Scientist: What are we starting from, and what is the target?

Colleague: The target is HypA, an archaeal hydrogenase maturation factor, a protein that helps deliver nickel to hydrogenase enzymes.
Target sequence: MDEVMQKVGTVLVNLMQDLSRLSTNGEAHVRVNNHLCEPEQFEALFGHFTRGTILERINLHVEELDTRVECSCGYREQLVDSKKGYTKCPECGKFAEVKNNAYELVSPDPSRAGMRKSIKF
The binder is a 67-residue minibinder.
Starting design: NNKSIIREKMFIKIYMQILKNLKKFIEEAKKSGSSEAEFYETYYKVYDKRLEEYKKELEELEKKAKQ

Folding the sequences together gives this model.
Amino acid sequence: MDEVMQKVGTVLVNLMQDLSRLSTNGEAHVRVNNHLCEPEQFEALFGHFTRGTILERINLHVEELDTRVECSCGYREQLVDSKKGYTKCPECGKFAEVKNNAYELVSPDPSRAGMRKSIKF
Amino acid sequence: NNKSIIREKMFIKIYMQILKNLKKFIEEAKKSGSSEAEFYETYYKVYDKRLEEYKKELEELEKKAKQ
Repeated sequence: MDEVMQKVGTVLVNLMQDLSRLSTNGEAHVRVNNHLCEPEQFEALFGHFTRGTILERINLHVEELDTRVECSCGYREQLVDSKKGYTKCPECGKFAEVKNNAYELVSPDPSRAGMRKSIKF
Repeated sequence: NNKSIIREKMFIKIYMQILKNLKKFIEEAKKSGSSEAEFYETYYKVYDKRLEEYKKELEELEKKAKQ
């Protein structure tokens, strides 16, 4: 529980940094790992923490970000409960990377500012 | 009640982690000469005050739970 709440705090402040650096106003779209926080709960936390700041006016749209495996052979599968960085692909037998980011900023596009963050769940 | 205590403890943990990250952001921004330092310092002050308020409220809730 302490580790999860610490991760939520880390995601919140890094997202706030992202939105500030991108000079975001109006709308933002983020995906948050569902093992970390439900979309509605994360939206409420963001609103709470940004109240009284310049980010208060941002309308944040939150979606689930699934932990998943993606294989070069085209196999993709949502993982419910994986902590591994790689898993064996059932289709081709090769090891495939597990995608397990804590959050992804979808809009505005963080690549416009050269931002390369990877916060794993 | 226990639900209120659990909620206060949750917010305290989130605020503490936010402040820890902001301190790092402030140090990095000052080292690089970035104007972002002032922005992070503003957030730090707001959240530091809120953290102290939550800690005080938690103490009061824990006192009432012992009565």

Scientist: Where does it sit on the target?

Colleague: Two binder helices cover a mostly helical patch. Helix 1 runs along target Met5, Gly9, Val13, Leu45 and Phe49, a greasy strip with polar neighbors: Asp2, Gln6, Thr10 and His48. Helix 2 covers Met16, Gln17, Ser20 and Arg21, plus the loop around Arg51 and Thr53. All of this, poses and rankings alike, is computed from models; no experiment has tested any of it.

Scientist: The first round is Q17K+E36Q. What do those substitutions do?

Colleague: The pair ranks far worse, so the starting design remains the current lead. There, binder Gln17 on helix 1 rests against target Gln6 and Gly9 and hydrogen-bonds to Thr10, while Glu36 on helix 2 forms a salt bridge with target Arg21. With both changed, the model no longer places either residue reliably. Glutamine has no charge to offer Arg21, which probably hurts, but the two effects can't be separated.

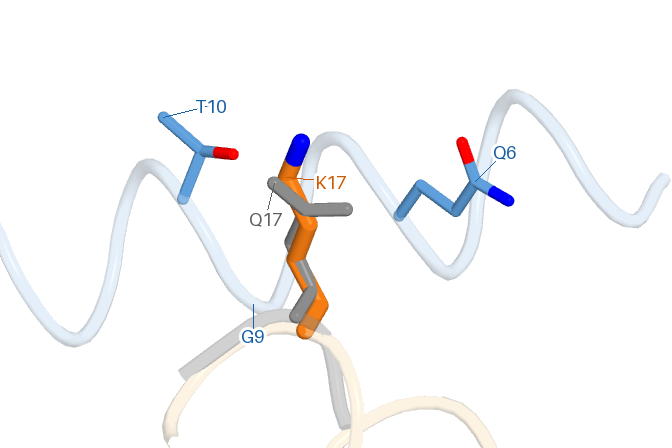
Q17K, with the old side chain in gray, the new one in orange, and target Gln6, Gly9 and Thr10 in blue. Throughout, dashed lines are the polar contacts of just the one model drawn; the description keeps to bonds found in a majority of the models.

Scientist: Next, still on the starting design, F11I+L22R. Both sit on helix 1.

Colleague: Strongly disfavored by the calculation, and not carried forward. Phe11 lies across target Leu45, His48 and Phe49, and Leu22 covers target Val13. Neither replacement gets a dependable placement. A likely reason is that arginine brings charge to a spot where leucine met a greasy valine; what the smaller Ile11 adds to the loss is unknown.

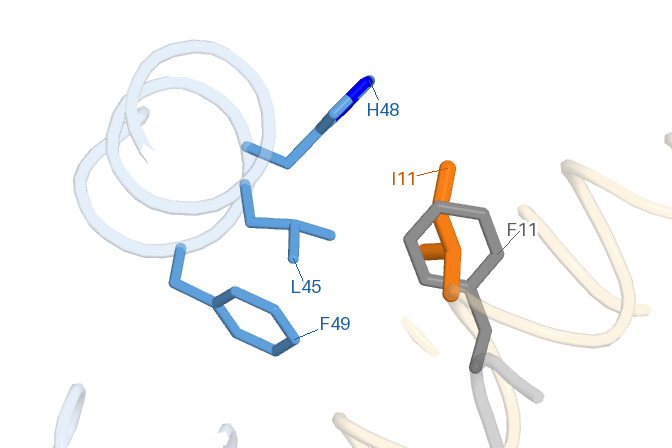
F11I beside target Leu45, His48 and Phe49.

Scientist: Then Q17D+Y43V, one substitution on each helix.

Colleague: The predicted effect is heavily negative, and the lead stands. Gln17 has the contacts I described, and Tyr43 on helix 2 packs against target Met16 and Thr53. The model is unsure where both new residues go. Valine is much smaller than tyrosine and has no ring, so it probably fills less of the space near Met16, though Asp17 may matter just as much.

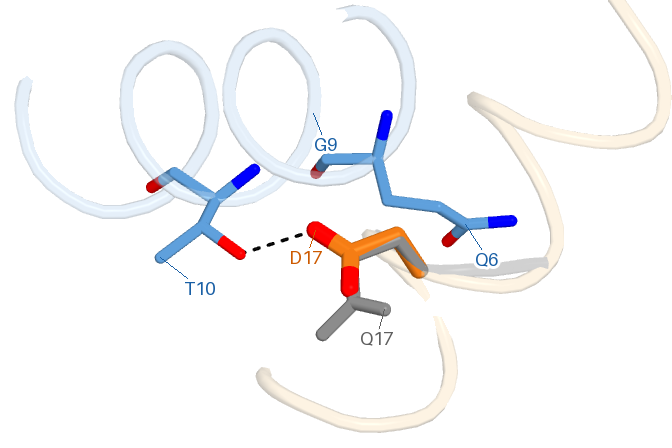
Q17D near target Gln6, Gly9 and Thr10.

Scientist: What about Q17L+Y40N? That makes position 17 greasy.

Colleague: This one is expected to be a much weaker binder, so it is dropped. Tyr40 on helix 2 packs on target Gln17 and hydrogen-bonds to it, and binder Gln17 has its bond to Thr10. Both arrangements dissolve into an uncertain pose. Leucine can't hydrogen-bond through its side chain, which plausibly costs the Thr10 contact, but Y40N shares the blame in unknown proportion.

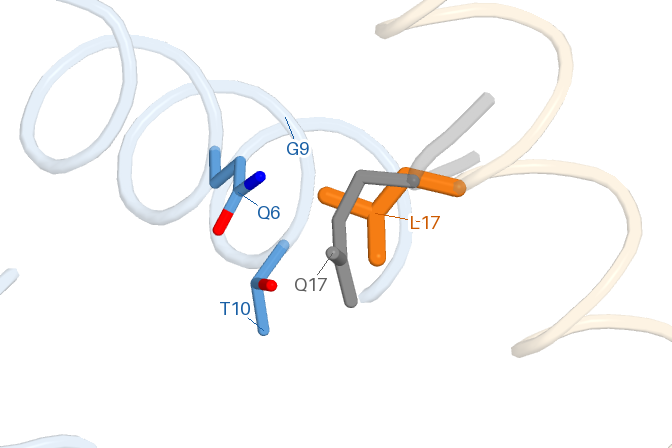
Q17L near target Gln6, Gly9 and Thr10.

Scientist: I18V+R50M looks milder, at least at position 18.

Colleague: Even so, it ranks far worse and isn't kept. Ile18, mid-helix 1, touches target Gly9, Val13 and Phe49. Arg50, on helix 2, hydrogen-bonds to the target backbone at His48 and Arg51. Neither position is modeled with confidence afterward. Methionine can't replace arginine's hydrogen bonds, and valine is slightly smaller than isoleucine; this round alone can't say which matters more.

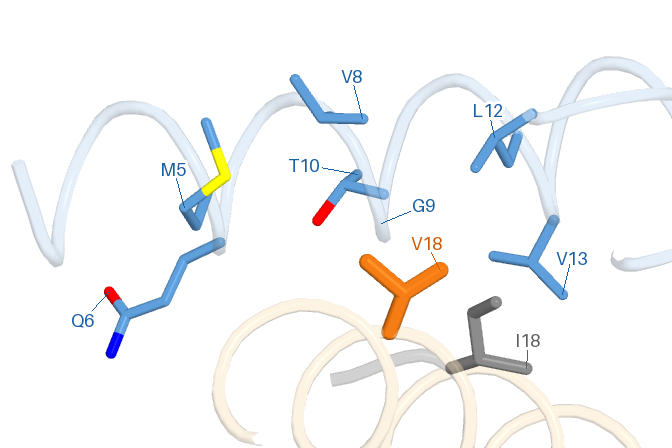
I18V, laid onto the earlier design's pose, with target residues from Met5 to Val13 around it, including Gly9.

Scientist: Now F11Y+N21T, both on helix 1.

Colleague: The calculation favors this pair, and it becomes the current lead. Tyr11 keeps the contacts of Phe11 with target Leu45, His48 and Phe49, and Thr21 still packs on target Val13, as Asn21 did. Elsewhere, binder Tyr54 on helix 2 now reaches His48. Those contacts explain the gain only thinly, and the two substitutions haven't been tested apart.

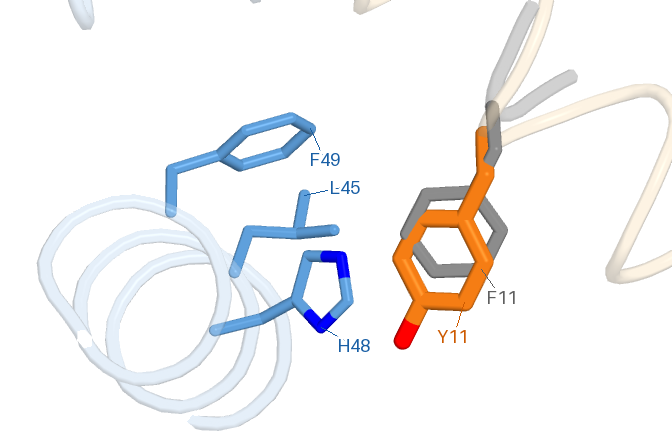
F11Y against target Leu45, His48 and Phe49.

Scientist: Starting from that lead, Y11F+E36A puts the phenylalanine back and also changes helix 2.

Colleague: It ranks far worse, so the lead keeps Tyr11 and Glu36. Phe11 holds the same three target contacts as Tyr11. Ala36, by contrast, has no steady contact, and the salt bridge to target Arg21 is gone. Losing that charge pairing is the likelier cause, although Y11F may contribute.

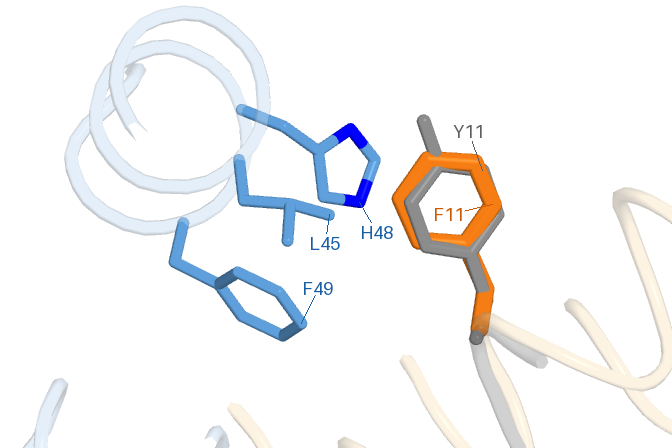
Y11F beside target Leu45, His48 and Phe49.

Scientist: And Y11S+Q17N?

Colleague: Strongly disfavored, so nothing changes in the lead. Tyr11 covers Leu45, His48 and Phe49; Gln17 has its Gln6, Gly9 and Thr10 contacts. The model loses its grip on both positions. Serine is small and has no ring, so it probably leaves much of that greasy surface uncovered. Asn17 keeps the amide on a shorter side chain, but its own effect is hidden by the pairing.

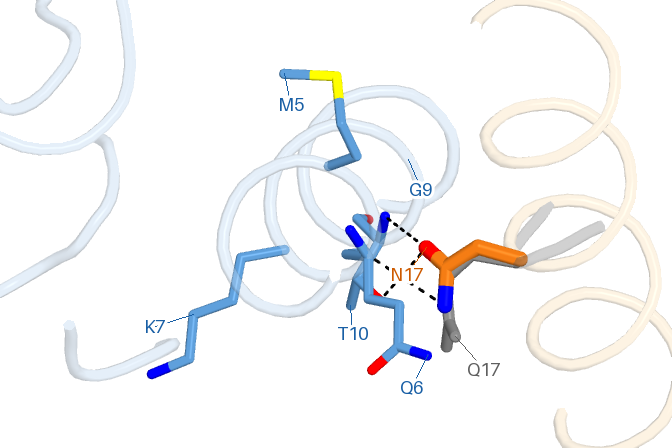
Q17N with target Met5, Gln6, Lys7, Gly9 and Thr10.

Scientist: F25D+Y47L comes next, near the end of helix 1 and on helix 2.

Colleague: The predicted effect is strongly negative, and the lead is unchanged. Phe25 packs on target Val13 and Gln17. Tyr47 packs on Met16 and Phe49, and its side chain hydrogen-bonds to the backbone of Phe49. Neither replacement settles into a trustworthy position. A charged aspartate is a poor match for Val13, which may be a large part of it; Leu47 also can't make the tyrosine's hydrogen bond.

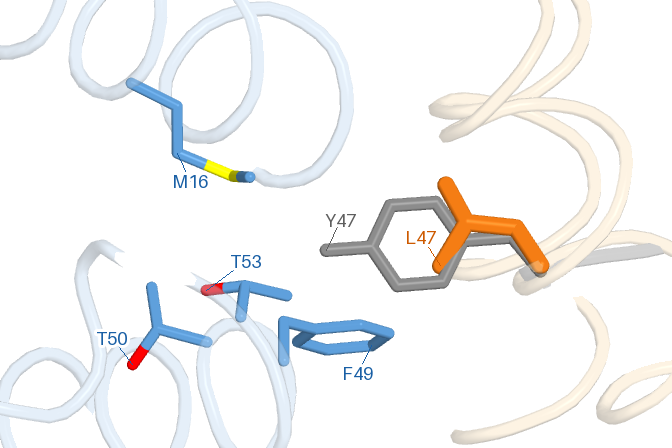
Y47L, laid onto the earlier design's pose, near target Met16, Phe49, Thr50 and Thr53.

Scientist: Y11F returns with a different partner: Y11F+F25L.

Colleague: It ranks worse, though not as badly as many others, and isn't adopted. Phe11 again keeps every contact Tyr11 had. Leu25 only grazes target Val13 and Gln17, where Phe25 packs firmly. The smaller, ringless side chain probably covers less, but some of the penalty could come from losing Tyr11.

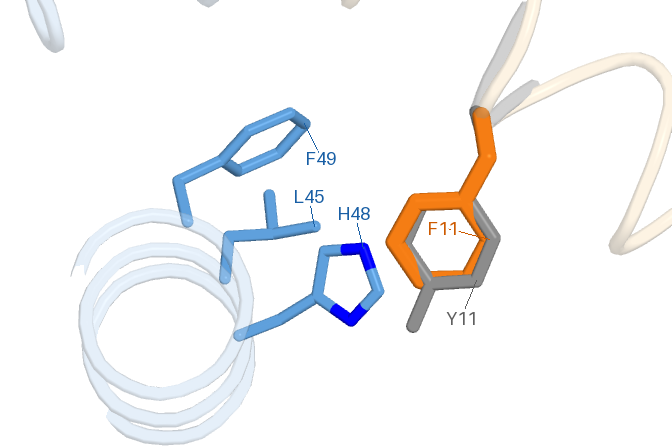
Y11F beside target Leu45, His48 and Phe49.

Scientist: K13V stands alone. Position 13 is on helix 1, facing target Asp2.

Colleague: It is expected to be a stronger binder, and it becomes the current lead. Lys13 has a salt bridge with target Asp2. Val13 gives that up, still touches Asp2, and adds packing on target Met5 and Gln6. The likely reason is that greasy contact with Met5 is worth more here than one charge pair. As a single substitution, it earns the credit itself.

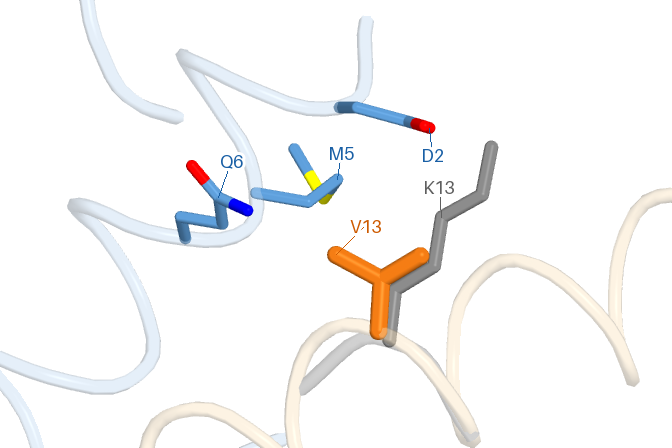
K13V near target Asp2, Met5 and Gln6.

Scientist: With Val13 in place, what does V46H do on helix 2?

Colleague: Hardly anything: it ranks about level, and the lead keeps Val46. Val46 has no steady target contact, and His46 only grazes target Arg51, Gly52 and Thr53. Nearby, binder Arg50 gains a hydrogen bond to His48 but loses the one to the backbone of Arg51. That looks like an even trade.

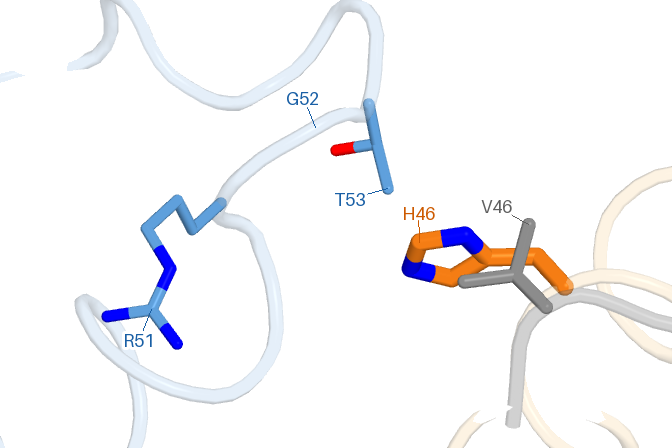
V46H near target Arg51, Gly52 and Thr53.

Scientist: A37L, also on helix 2?

Colleague: The calculation neither favors nor disfavors it, so Ala37 stays. Neither alanine nor leucine has a steady contact with the target here, so the added bulk probably has nothing on HypA to press against.

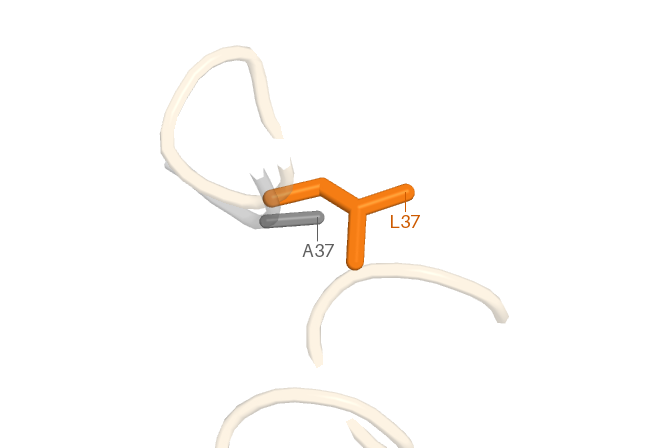
A37L, with no target residue close enough to be drawn.

Scientist: Y15R+I18R puts two arginines on helix 1.

Colleague: It ranks far worse, and the lead stays. Tyr15 packs on target Phe49 and hydrogen-bonds to His48; Ile18 sits on Gly9, Val13 and Phe49. With two arginines, the model can't place either side chain convincingly. Adding two positive charges at a largely greasy surface is the probable problem, with no way to divide it between them.

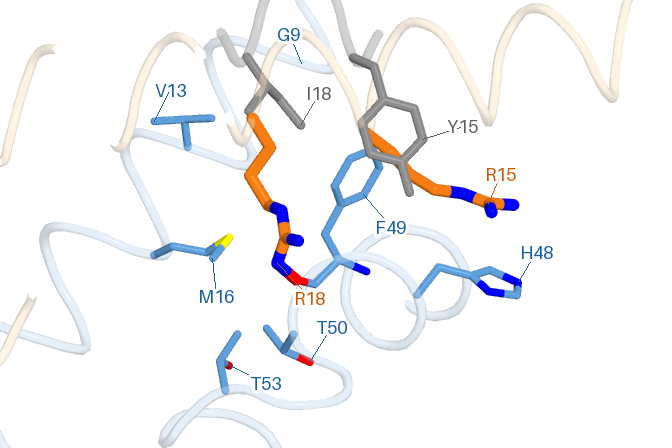
Y15R and I18R, with target Gly9, Val13, His48 and Phe49 among the residues around them.

Scientist: Would V13I extend what K13V started?

Colleague: The predicted effect is about neutral, so Val13 remains in the lead. Ile13 still packs on target Met5 and Gln6 but no longer on Asp2. The extra bulk seems to bring no net benefit, and both side chains are greasy enough to serve.

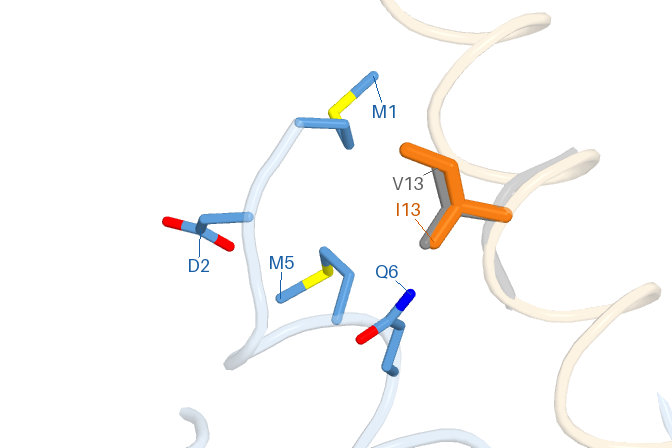
V13I near target Met1, Asp2, Met5 and Gln6.

Scientist: Y43W+R50M changes two helix 2 contacts at once.

Colleague: It ranks about the same, and isn't carried forward. Tyr43 packs on target Met16 and Thr53 and hydrogen-bonds to Thr53. Trp43 keeps Met16 and swaps Thr53 for Leu55. Met50 loses Arg50's bonds to the target backbone. Meanwhile, binder Phe25 picks up packing on Asn14, and Tyr40 on Gln17. Those gains may offset the losses, and a large aromatic ring at 43 seems to be tolerated.

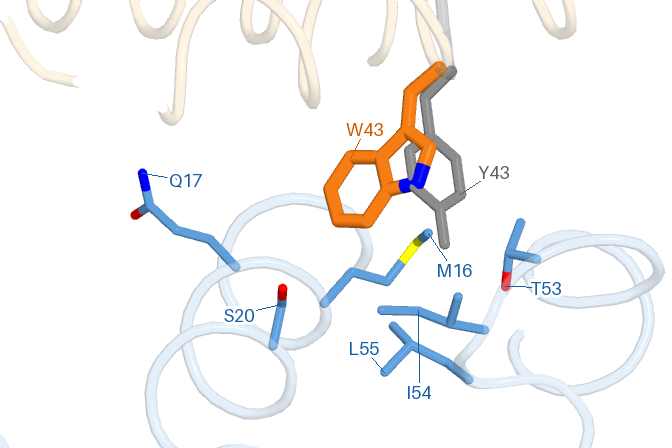
Y43W with target Met16, Gln17, Ser20, Thr53, Ile54 and Leu55.

Scientist: And R50A+Y54M, further along helix 2?

Colleague: Again, no clear predicted change, and the lead is kept. Ala50 loses the backbone hydrogen bonds at His48 and Arg51, and Met54 loses Tyr54's packing on His48. Binder Phe39 also drops its contact with Ser20, and Tyr47 its contact with Met16. The contacts alone would suggest a loss, so they don't explain the level ranking.

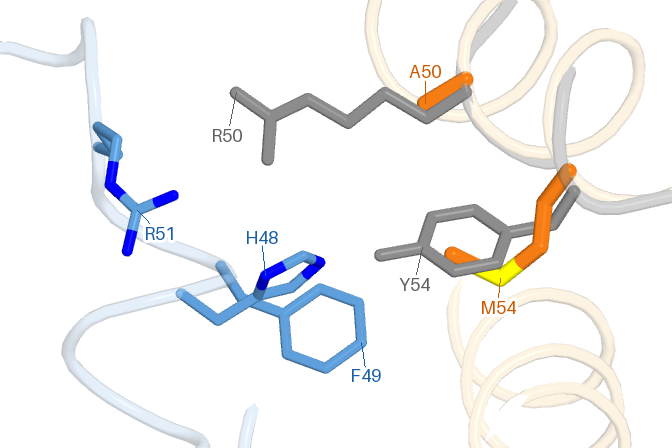
R50A and Y54M near target His48, Phe49 and Arg51.

Scientist: So which design is the best overall?

Colleague: The one carrying F11Y, N21T and K13V, which ranks far better than the starting design and has a confidently modeled interface.
Final design: NNKSIIREKMYIVIYMQILKTLKKFIEEAKKSGSSEAEFYETYYKVYDKRLEEYKKELEELEKKAKQ

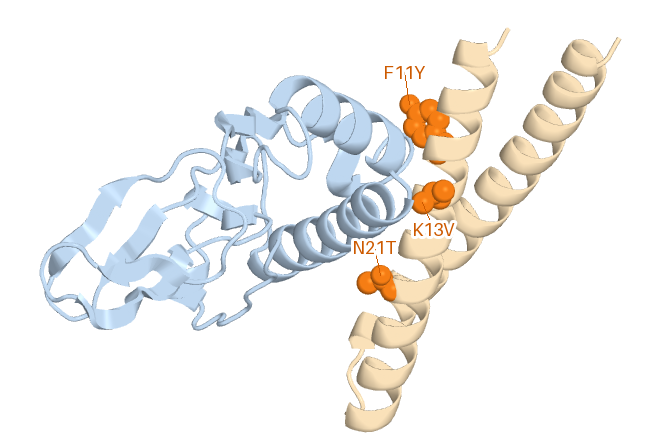
The whole final complex, target in pale blue and binder in pale orange, with the side chains that differ from the start as orange spheres.

Scientist: What does this patch of HypA want from a binder?

Colleague: The predictions favor a helix 1 that is greasy where it meets Met5, Val13, Leu45 and Phe49. Position 13 has the cleanest evidence: valine beats lysine, and isoleucine does about as well as valine. At 11, a large aromatic looks best, with tyrosine perhaps ahead of phenylalanine, though every comparison there involves a partner. Phe25 also seems worth keeping, since both leucine and aspartate come with losses. Ile18 and Leu22 appear to suit their greasy surroundings, and arginine is best avoided at either.

Scientist: And the polar positions?

Colleague: Keep Gln17, facing Thr10: lysine, aspartate, leucine and asparagine all appear in rounds that rank far worse, though never alone. Keep Glu36 opposite Arg21, since both rounds that remove its charge fall hard. On helix 2, Tyr43 can apparently become tryptophan, while valine there is doubtful. Tyr40 and Tyr47 are safer left as they are, on paired evidence only. Arg50 looks more dispensable: in the later lead, two rounds without it hold level, each with a partner that could mask a cost. Positions 37 and 46 offer little, because they hardly meet the target.